# Minibinder edits against a DUF6894 domain-containing protein

The target is a DUF6894 domain-containing protein from Alphaproteobacteria.

Target sequence: MPRYYFDIDDIEKRPDDEGEELEGLNAARIHAVTLSGELLKNFPDRFWSVGQWNVSCRDETGLILFVLHFFAQEAPAMGIPRGQAHERP

Starting minibinder: STIYVFEYSDPFSLAKGAARVAKGMSEETRKKFLENMRKEFMELIKQYAKRSPELAELKDEILTKVESMSAEEFEKFLEEVAKISDEDIKKLLQ

Here is the predicted structure of the unmutated complex.
């Protein structure tokens, strides 16, 4: 089975030196989503302090196959209280 | 705040996704986002230049141009890259 490597990049790059043997690219995409969910669940304060975050998947040759990029965005000013001029509790 | 995600696998899918989501951002958030996307875009250009002779010929020009852009210029550049046809992208990425 092919081996895939999942790097996390938030404050610093954290390369995956071990990788995972998975059936193919579809399984790798599912694994990346699962990993991202675990990171968000277990380290929610880290995300908000950095503001953006990605999980990238590489193959055995080191080539990037895909990246999931997460970012925080302020909601549009449509009555939602945030930091807009019309912010309300 | 809302958490968003988009996926990309090459410079062109990055451009399409980034150009779309940047339009909804405040100025401060957009500048930070575009700076990170610039770094990612440059890395993807370097990666694909190793495998695409057509992109390899353009690599130094693209990297030099992109590195010197303001955030506003880079956003417009991504919008133009996002307009490149699937046929032309296929030729560039092989």
């Amino acid at each position: 089975m092919p081996r895939y490597y999942f790097d996390i990049d938030d404050i610093e790059k954290r390369p995956d030196d071990e990788g995972e043997e998975l059936e193919g690219l579809n399984a790798a995409r599912i694994h990346a989503v699962t990993l991202s969910g675990e990171l968000l669940k277990n380290f929610p304060d880290r995300f908000w302090s950095v503001g953006q975050w990605n999980v990238s998947c590489r193959d055995e040759t080191g080539l990037i196959l895909f990246v999931l990029h997460f970012f925080a965005q302020e909601a549009p000013a449509m009555g939602i209280p945030r930091g807009q001029a019309h912010e309300r509790p | 705040s809302t958490i968003y995600v988009f996926e990309y696998s090459d410079p062109f899918s990055l451009a399409k996704g980034a150009a779309r989501v940047a339009k909804g951002m405040s100025e401060e958030t957009r500048k930070k986002f575009l700076e990170n996307m610039r770094k990612e875009f440059m890395e993807l250009i370097k990666q694909y230049a190793k495998r695409s002779p057509e992109l390899a010929e353009l690599k130094d020009e693209i990297l030099t141009k992109v590195e010197s852009m303001s955030a506003e210029e880079f956003e417009k550049f991504l919008e133009e890259v996002a307009k490149i046809s699937d046929e032309d992208i296929k030729k560039l990425l092989q």

All structures and binding outcomes here are computed predictions, and none has been measured.

## Round 1: Y4->E/E7->K/Y8->Q/R51->F

If the binder undergoes Y4->E/E7->K/Y8->Q/R51->F, its complex is predicted to form far less readily, so the starting design remains the reference. In that design, the binder's first strand pairs with a target strand: Y4 lies against target F71 and Q73, Y8 against target V67, and E7 forms a salt bridge with target R29. The variant cannot be placed reliably. Losing both rings and putting lysine near an arginine may contribute.

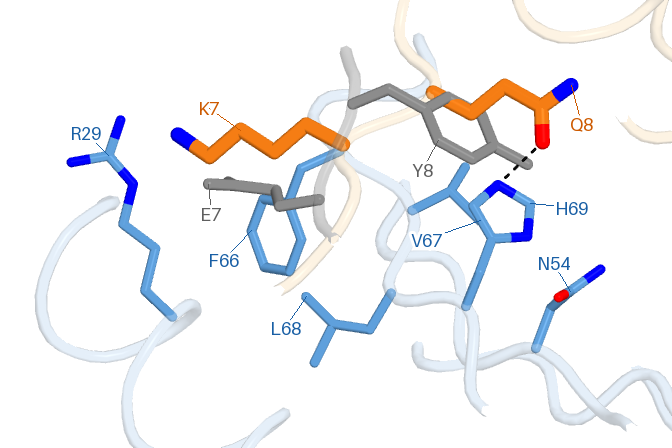
E7->K/Y8->Q near target R29, V67 and H69, with old side chains gray, new ones orange and target residues blue. Each close-up shows one of several predicted models, with close polar atoms joined by dashes; some don't hold up in repeat predictions, and the text doesn't count them.

## Round 2: F6->I/S26->N/K32->R/F33->M

The predicted effect of F6->I/S26->N/K32->R/F33->M is improved target engagement, and the variant becomes the reference. On the binder strand, I6 keeps the backbone hydrogen bond to target H69 and the packing against target F71. In helix 2, residue 33 shifts from target H69 to F71, and R32 makes a backbone hydrogen bond to target Q52. Binder N26 and T29 now hydrogen-bond to target Q73, and Y8 to target H69. Both the new bonds and the less bulky packing around target F71 may help.

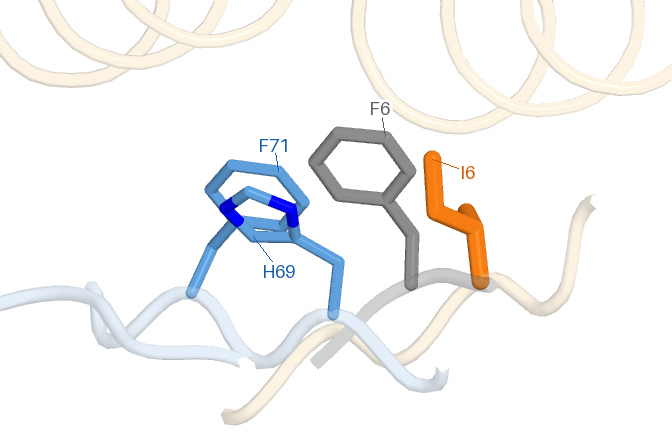
F6->I beside target H69 and F71.

## Round 3: S1->P/E27->K/E40->Q/R51->N

Consider S1->P/E27->K/E40->Q/R51->N: predicted affinity is about unchanged, and the reference stays. Binder P1 still rests on target W48 but gives up serine's contact with target E74 and hydrogen bond to target A75. In helix 2, residue 51 leaves target L63 while E43 settles against target I64. These peripheral contacts may be dispensable, or the changes may offset one another.

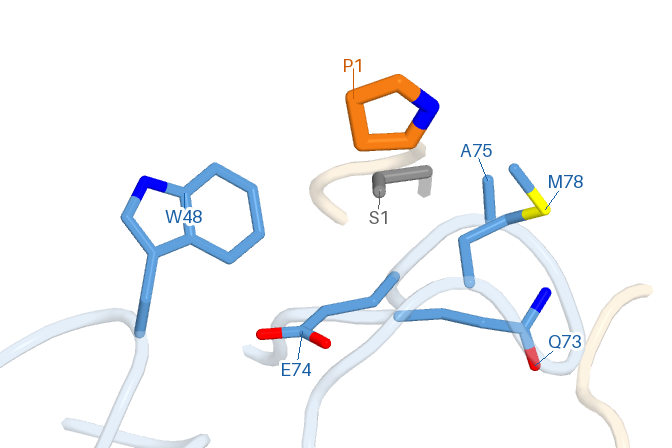
S1->P beside target W48, E74 and A75.

## Round 4: T2->Y/V5->Y/I6->S/E43->D

With T2->Y/V5->Y/I6->S/E43->D in place, the binder is predicted to fall far short of the reference. No dependable bound structure emerges. In the reference, binder V5 and I6 meet target F70 and F71 on opposite faces of the paired strands. Tyrosine could crowd one face, while serine would strip hydrophobic surface from the other.

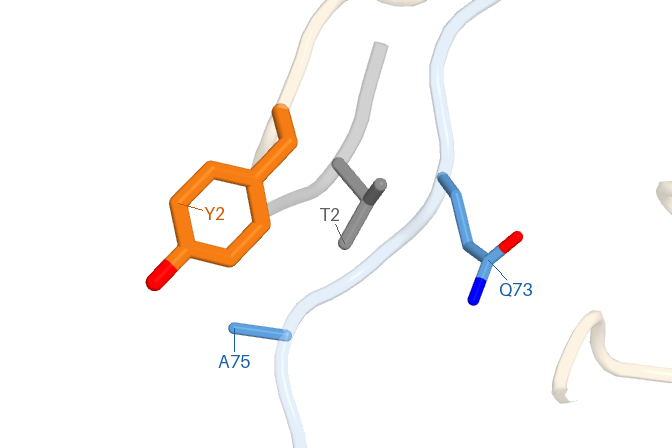
T2->Y beside target Q73 and A75.

## Round 5: Y8->L/S9->P/E28->D/E40->D

The binder with Y8->L/S9->P/E28->D/E40->D is expected to bind far less avidly than the reference. Its position on the target is uncertain. Leucine cannot reproduce the side-chain hydrogen bond from binder Y8 to target H69, and proline may distort the end of the strand, where binder S9 ordinarily meets target F66.

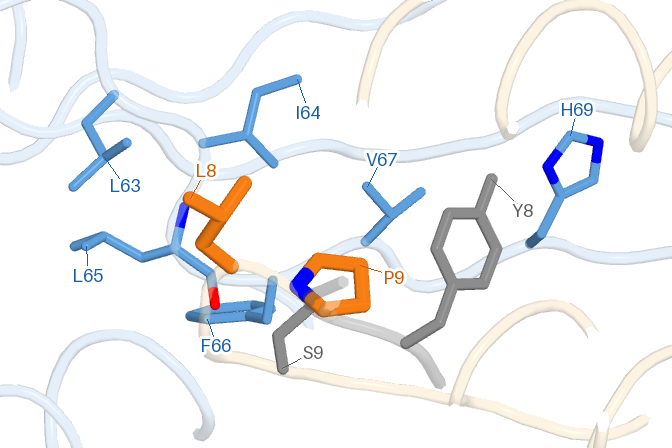
Y8->L/S9->P laid onto the reference pose, near target F66, V67 and H69.

## Round 6: E7->A/N36->Q

One would expect the E7->A/N36->Q variant to bind more tightly than the reference, and both edits carry forward. Binder A7 only grazes the target strand and gives up the salt bridge to target R29, which therefore seems unnecessary. The longer Q36 loses a hydrogen bond to target Q52 but still lies against it and also reaches target F71. Binder R32 gains a hydrogen bond to the backbone of target A72. Either edit could account for the gain.

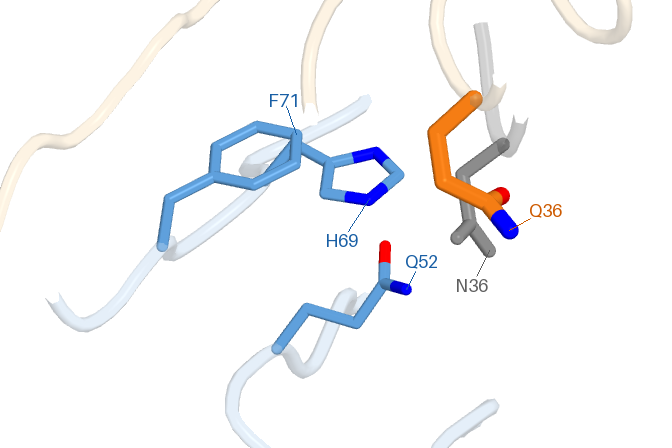
N36->Q beside target Q52, H69 and F71.

## Round 7: Q36->E/M37->F

If the binder takes Q36->E/M37->F, the modelled complex forms far less readily than with the reference. Binder residue 36 keeps target Q52 but loses target F71, and T29 loses its hydrogen bond to target Q73. Binder F37 touches target H69 and F71 just as methionine does, although its rigid ring may displace helix 2.

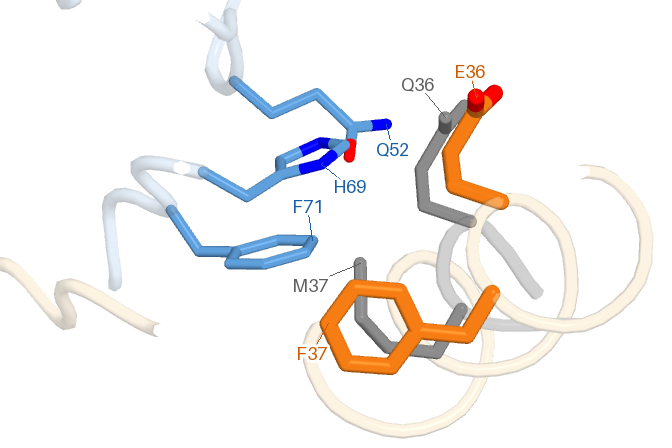
Q36->E/M37->F beside target Q52, H69 and F71.

## Round 8: Y4->M/Y8->F/N26->R/Q36->G

Y4->M/Y8->F/N26->R/Q36->G sharply reduces predicted engagement relative to the reference. The strands still pair, but binder F8 lacks the hydroxyl that bonds to target H69, and G36 has no side chain to cover target Q52 and F71. Binder R26 trades hydrogen bonds with target Q73 for a salt bridge to target E74. That bridge and the other new contacts apparently fail to compensate.

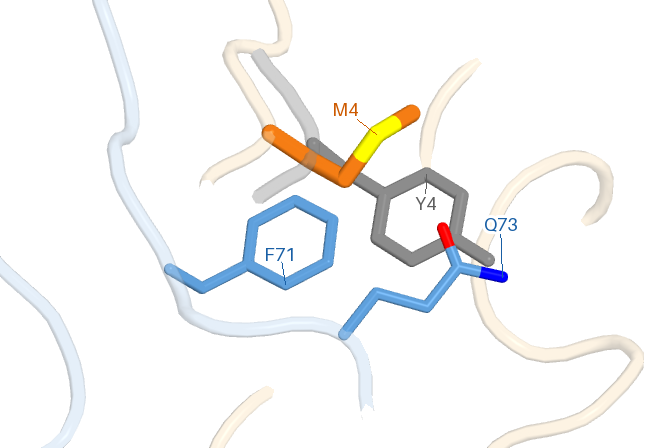
Y4->M beside target F71 and Q73.

## Round 9: A7->E/N26->S/Q36->Y/L63->K

With A7->E/N26->S/Q36->Y/L63->K, computed affinity is much lower than the reference's. Binder E7 regains the salt bridge to target R29, S26 still bonds to target Q73, and K63 lies off the interface. Binder Y36 hydrogen-bonds to target D9 and N54 but leaves target F71. The bonds from binder S1 to target A75 and from binder Y8 to target H69 disappear, so the new polar contacts may come at the expense of fit elsewhere.

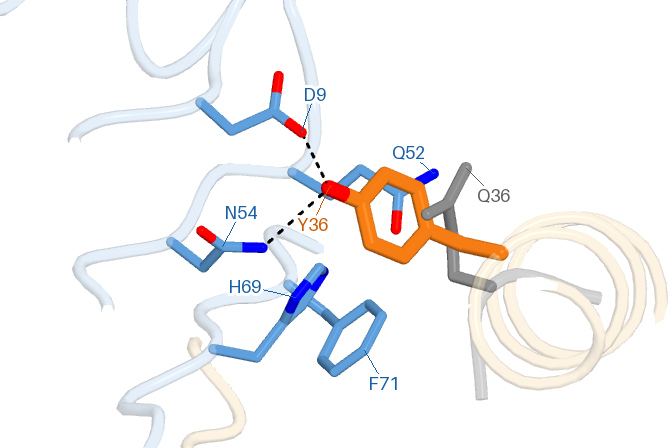
Q36->Y among target D9, Q52, N54, H69 and F71.

## Round 10: A7->E/R32->K/M33->F/Q36->E

Carrying A7->E/R32->K/M33->F/Q36->E, the binder is predicted to underperform the reference by a wide margin. The salt bridge to target R29 returns, but binder K32 loses arginine's bond to target A72. Binder F33 stays on target F71 and T29 joins it, while binder I6, M25 and M37 all lose that ring. Disrupted hydrophobic packing is a plausible cause.

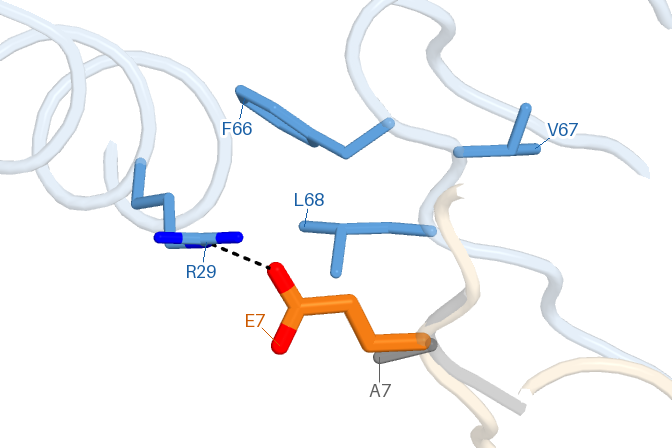
A7->E near target R29, F66 and L68.

## Round 11: I3->A/Y8->D/S9->G/E40->A

The I3->A/Y8->D/S9->G/E40->A binder is expected to hold the target far less avidly than the reference does. There is no trustworthy complex to inspect. Alanine would shrink binder I3's contact with target F47 and W48, aspartate would put charge beside hydrophobic target V67, and glycine may loosen the adjoining binder loop.

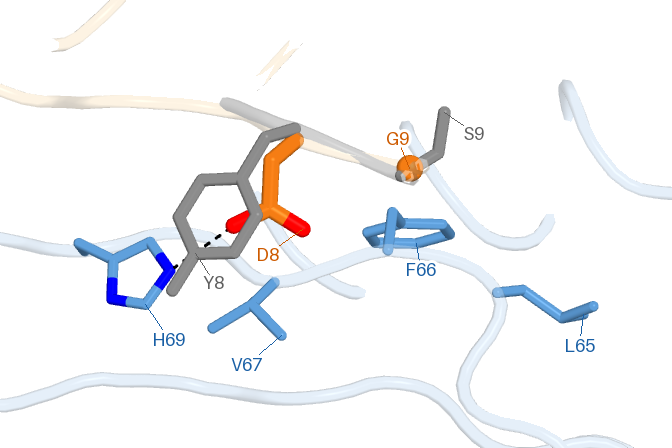
Y8->D/S9->G near target F66, V67 and H69.

## Round 12: Q36->E/E40->G/E43->K/E57->K

One would expect Q36->E/E40->G/E43->K/E57->K to tighten binding, and this variant becomes the reference. Binder E36 lies against target Q52, H69 and F71, and K43 against target I64, although Y8 loses its side-chain bond to target H69. Binder G40 and K57 make no lasting target contact.

Glutamate at 36 keeps target F71 here, unlike in rounds 7 and 10. Removing binder E40, a helical turn away, may make room or ease charge repulsion. Binder M33 and M37 are also both intact this time.

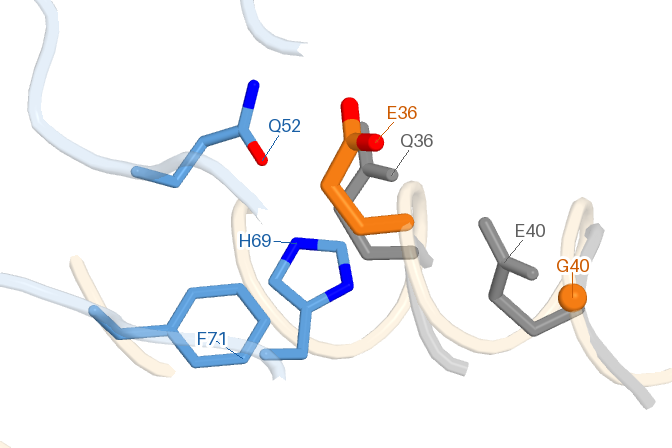
Q36->E/E40->G beside target Q52, H69 and F71.

## Round 13: T2->V/I6->F/A7->E/L44->Y

After T2->V/I6->F/A7->E/L44->Y, the complex is predicted to form much less readily. The variant finds no convincing placement. In the reference, binder T2 pairs through its backbone with target Q73, I6 meets target F71, and L44 meets target I64. Aromatic rings at 6 and 44 may overfill those sites.

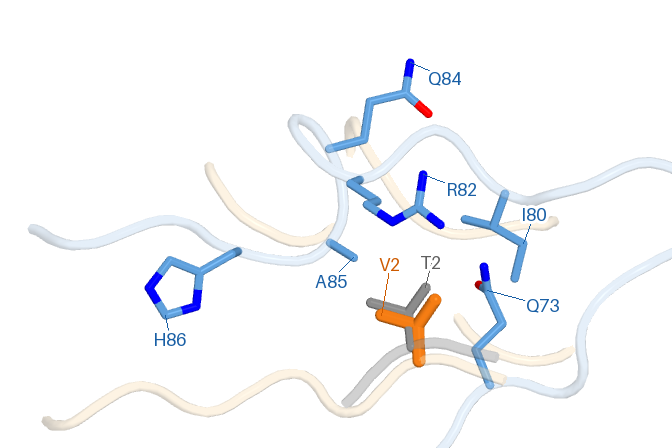
T2->V with target Q73, I80 and R82.

## Round 14: I6->F/A7->E

On its own, I6->F/A7->E reduces predicted engagement relative to the reference. Binder F6 keeps isoleucine's contacts, E7 restores the salt bridge to target R29, and Y8 bonds to target H69 again, so the contacts do not explain the loss. The drop is smaller than in round 13, suggesting that T2->V, L44->Y or both do additional harm there.

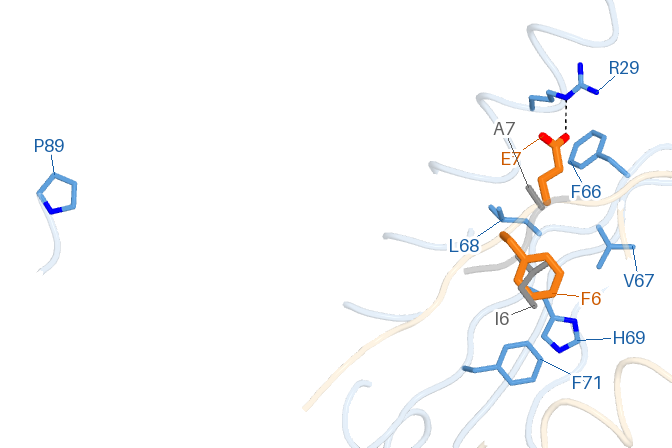
I6->F/A7->E near target R29, F66, H69 and F71.

## Round 15: S1->T/Y8->F/G24->D/Q47->M

Consider S1->T/Y8->F/G24->D/Q47->M: modelled affinity falls far below that of the reference. The bound arrangement is unresolved. Binder Q47 normally lies on target L63 and I64 and hydrogen-bonds to the latter's backbone, which methionine's side chain cannot do in the same way. Replacing binder G24 might also strain the end of helix 1.

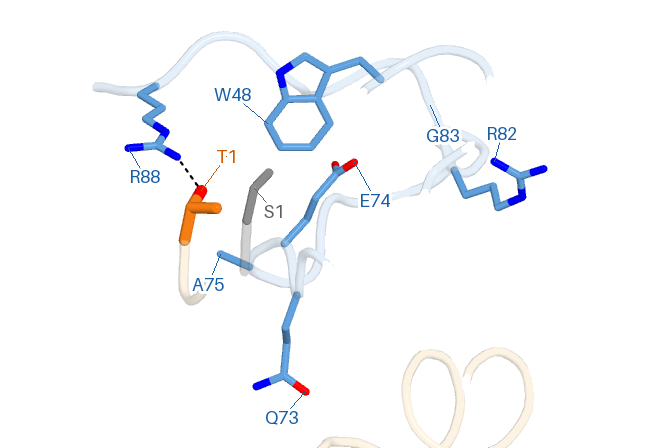
S1->T near target W48, E74 and A75.

## Round 16: R20->K/N26->L/M37->E/R51->M

With R20->K/N26->L/M37->E/R51->M in place, the binder is predicted to trail the reference badly. Binder L26 retains the backbone hydrogen bond to target Q73, M51 retains target L63, and K20 stays off the interface. Binder E37 hydrogen-bonds to target H69 but abandons target F71, and S1 loses its bond to target A75. Charge within the hydrophobic cluster is a likely liability.

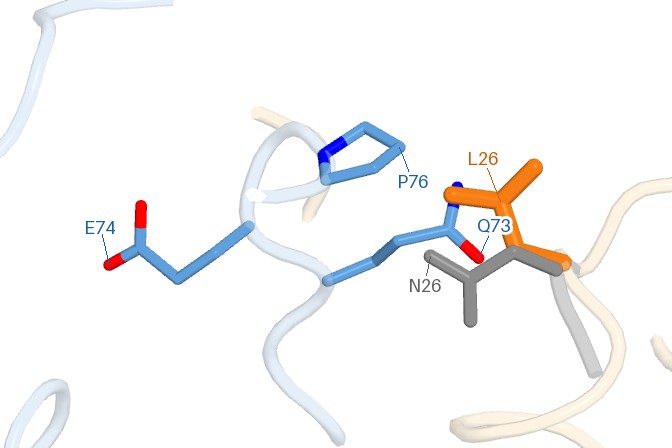
N26->L beside target Q73, E74 and P76.

## Round 17: S1->K/V5->I/A7->P/R20->E

The binder with S1->K/V5->I/A7->P/R20->E is expected to bind less avidly than the reference. Binder I5 still meets target F70, but binder K1 and R32 lack the reference's hydrogen bonds to target A75 and A72, respectively. Binder P7 only brushes the target, as alanine does, yet proline may disturb the strand's geometry.

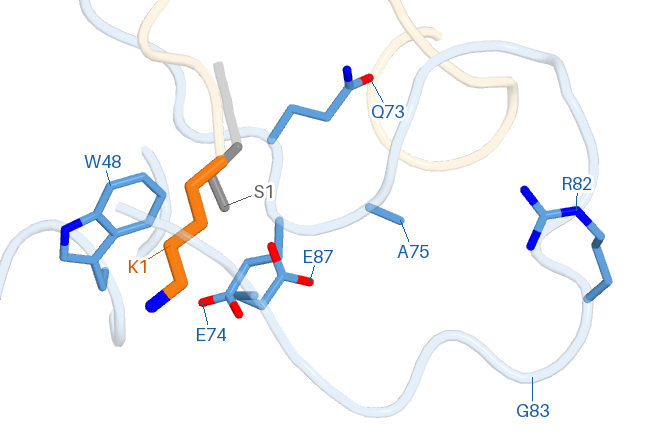
S1->K near target W48, E74 and A75.

## Round 18: V5->L/R20->K/R32->K/E36->R

One would expect the V5->L/R20->K/R32->K/E36->R variant to bind far more weakly than the reference. Binder L5 extends its contact to target L68 and H69, and K32 exchanges the bond to target A72 for one to target Q52. Binder R36 forms a salt bridge with target D9 but leaves target F71. As in round 9, reaching toward that aspartate may be a poor trade, even though binder Y4 picks up contact with the ring.

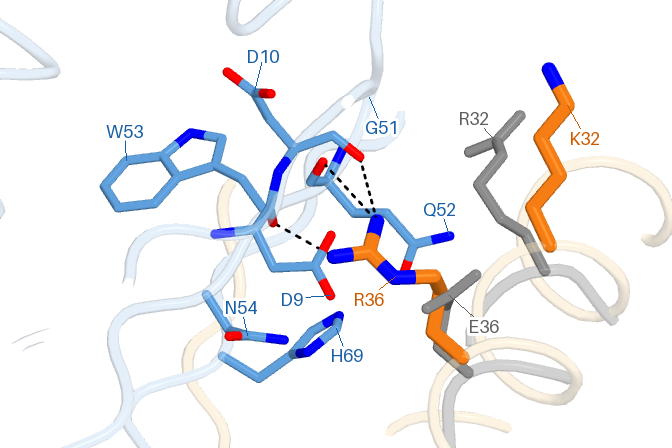
E36->R/R32->K near target D9, Q52 and H69.

## The resulting design

The round 12 design is the best overall and is predicted to bind far better than the start. Its net edits are F6->I/E7->A/S26->N/K32->R/F33->M/N36->E/E40->G/E43->K/E57->K.

Final sequence: STIYVIAYSDPFSLAKGAARVAKGMNEETRKRMLEEMRKGFMKLIKQYAKRSPELAKLKDEILTKVESMSAEEFEKFLEEVAKISDEDIKKLLQ

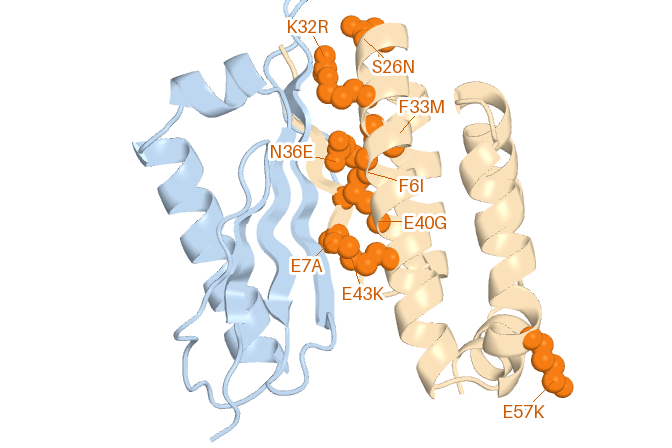
The whole final complex, with the target pale blue, the binder pale orange and side chains that differ from the start as orange spheres.

## What this target wants from a binder

The predictions favor a binder strand whose residues 2, 4, 6 and 8 pair through the backbone with target Q73, F71, H69 and V67. Its packing side chains are hydrophobic or aromatic: I3 on target F47 and W48, Y4 on target Q73, V5 on target F70, I6 on target F71 and Y8 on target V67. A small alanine suits position 7.

They also favor flexible packing around target F71, supplied by binder M25, M33 and M37 together with glutamine or, in a suitable setting, glutamate at 36. At one end of the interface, polar binder residues S1, N26, T29 and R32 hydrogen-bond to target A72, Q73 and A75. At the other, binder K43, L44, Q47 and R51 lay their side chains over target L63 and I64.

The predictions disfavor replacing binder Y8, placing proline in or just after the strand, adding aromatic bulk at 6, 33 or 37, putting charge at 37, and swapping R32 for lysine. No variant that adds a salt bridge to target R29, D9 or E74 improves on its reference. Because the edits always come in groups, each of these single-position preferences is an inference.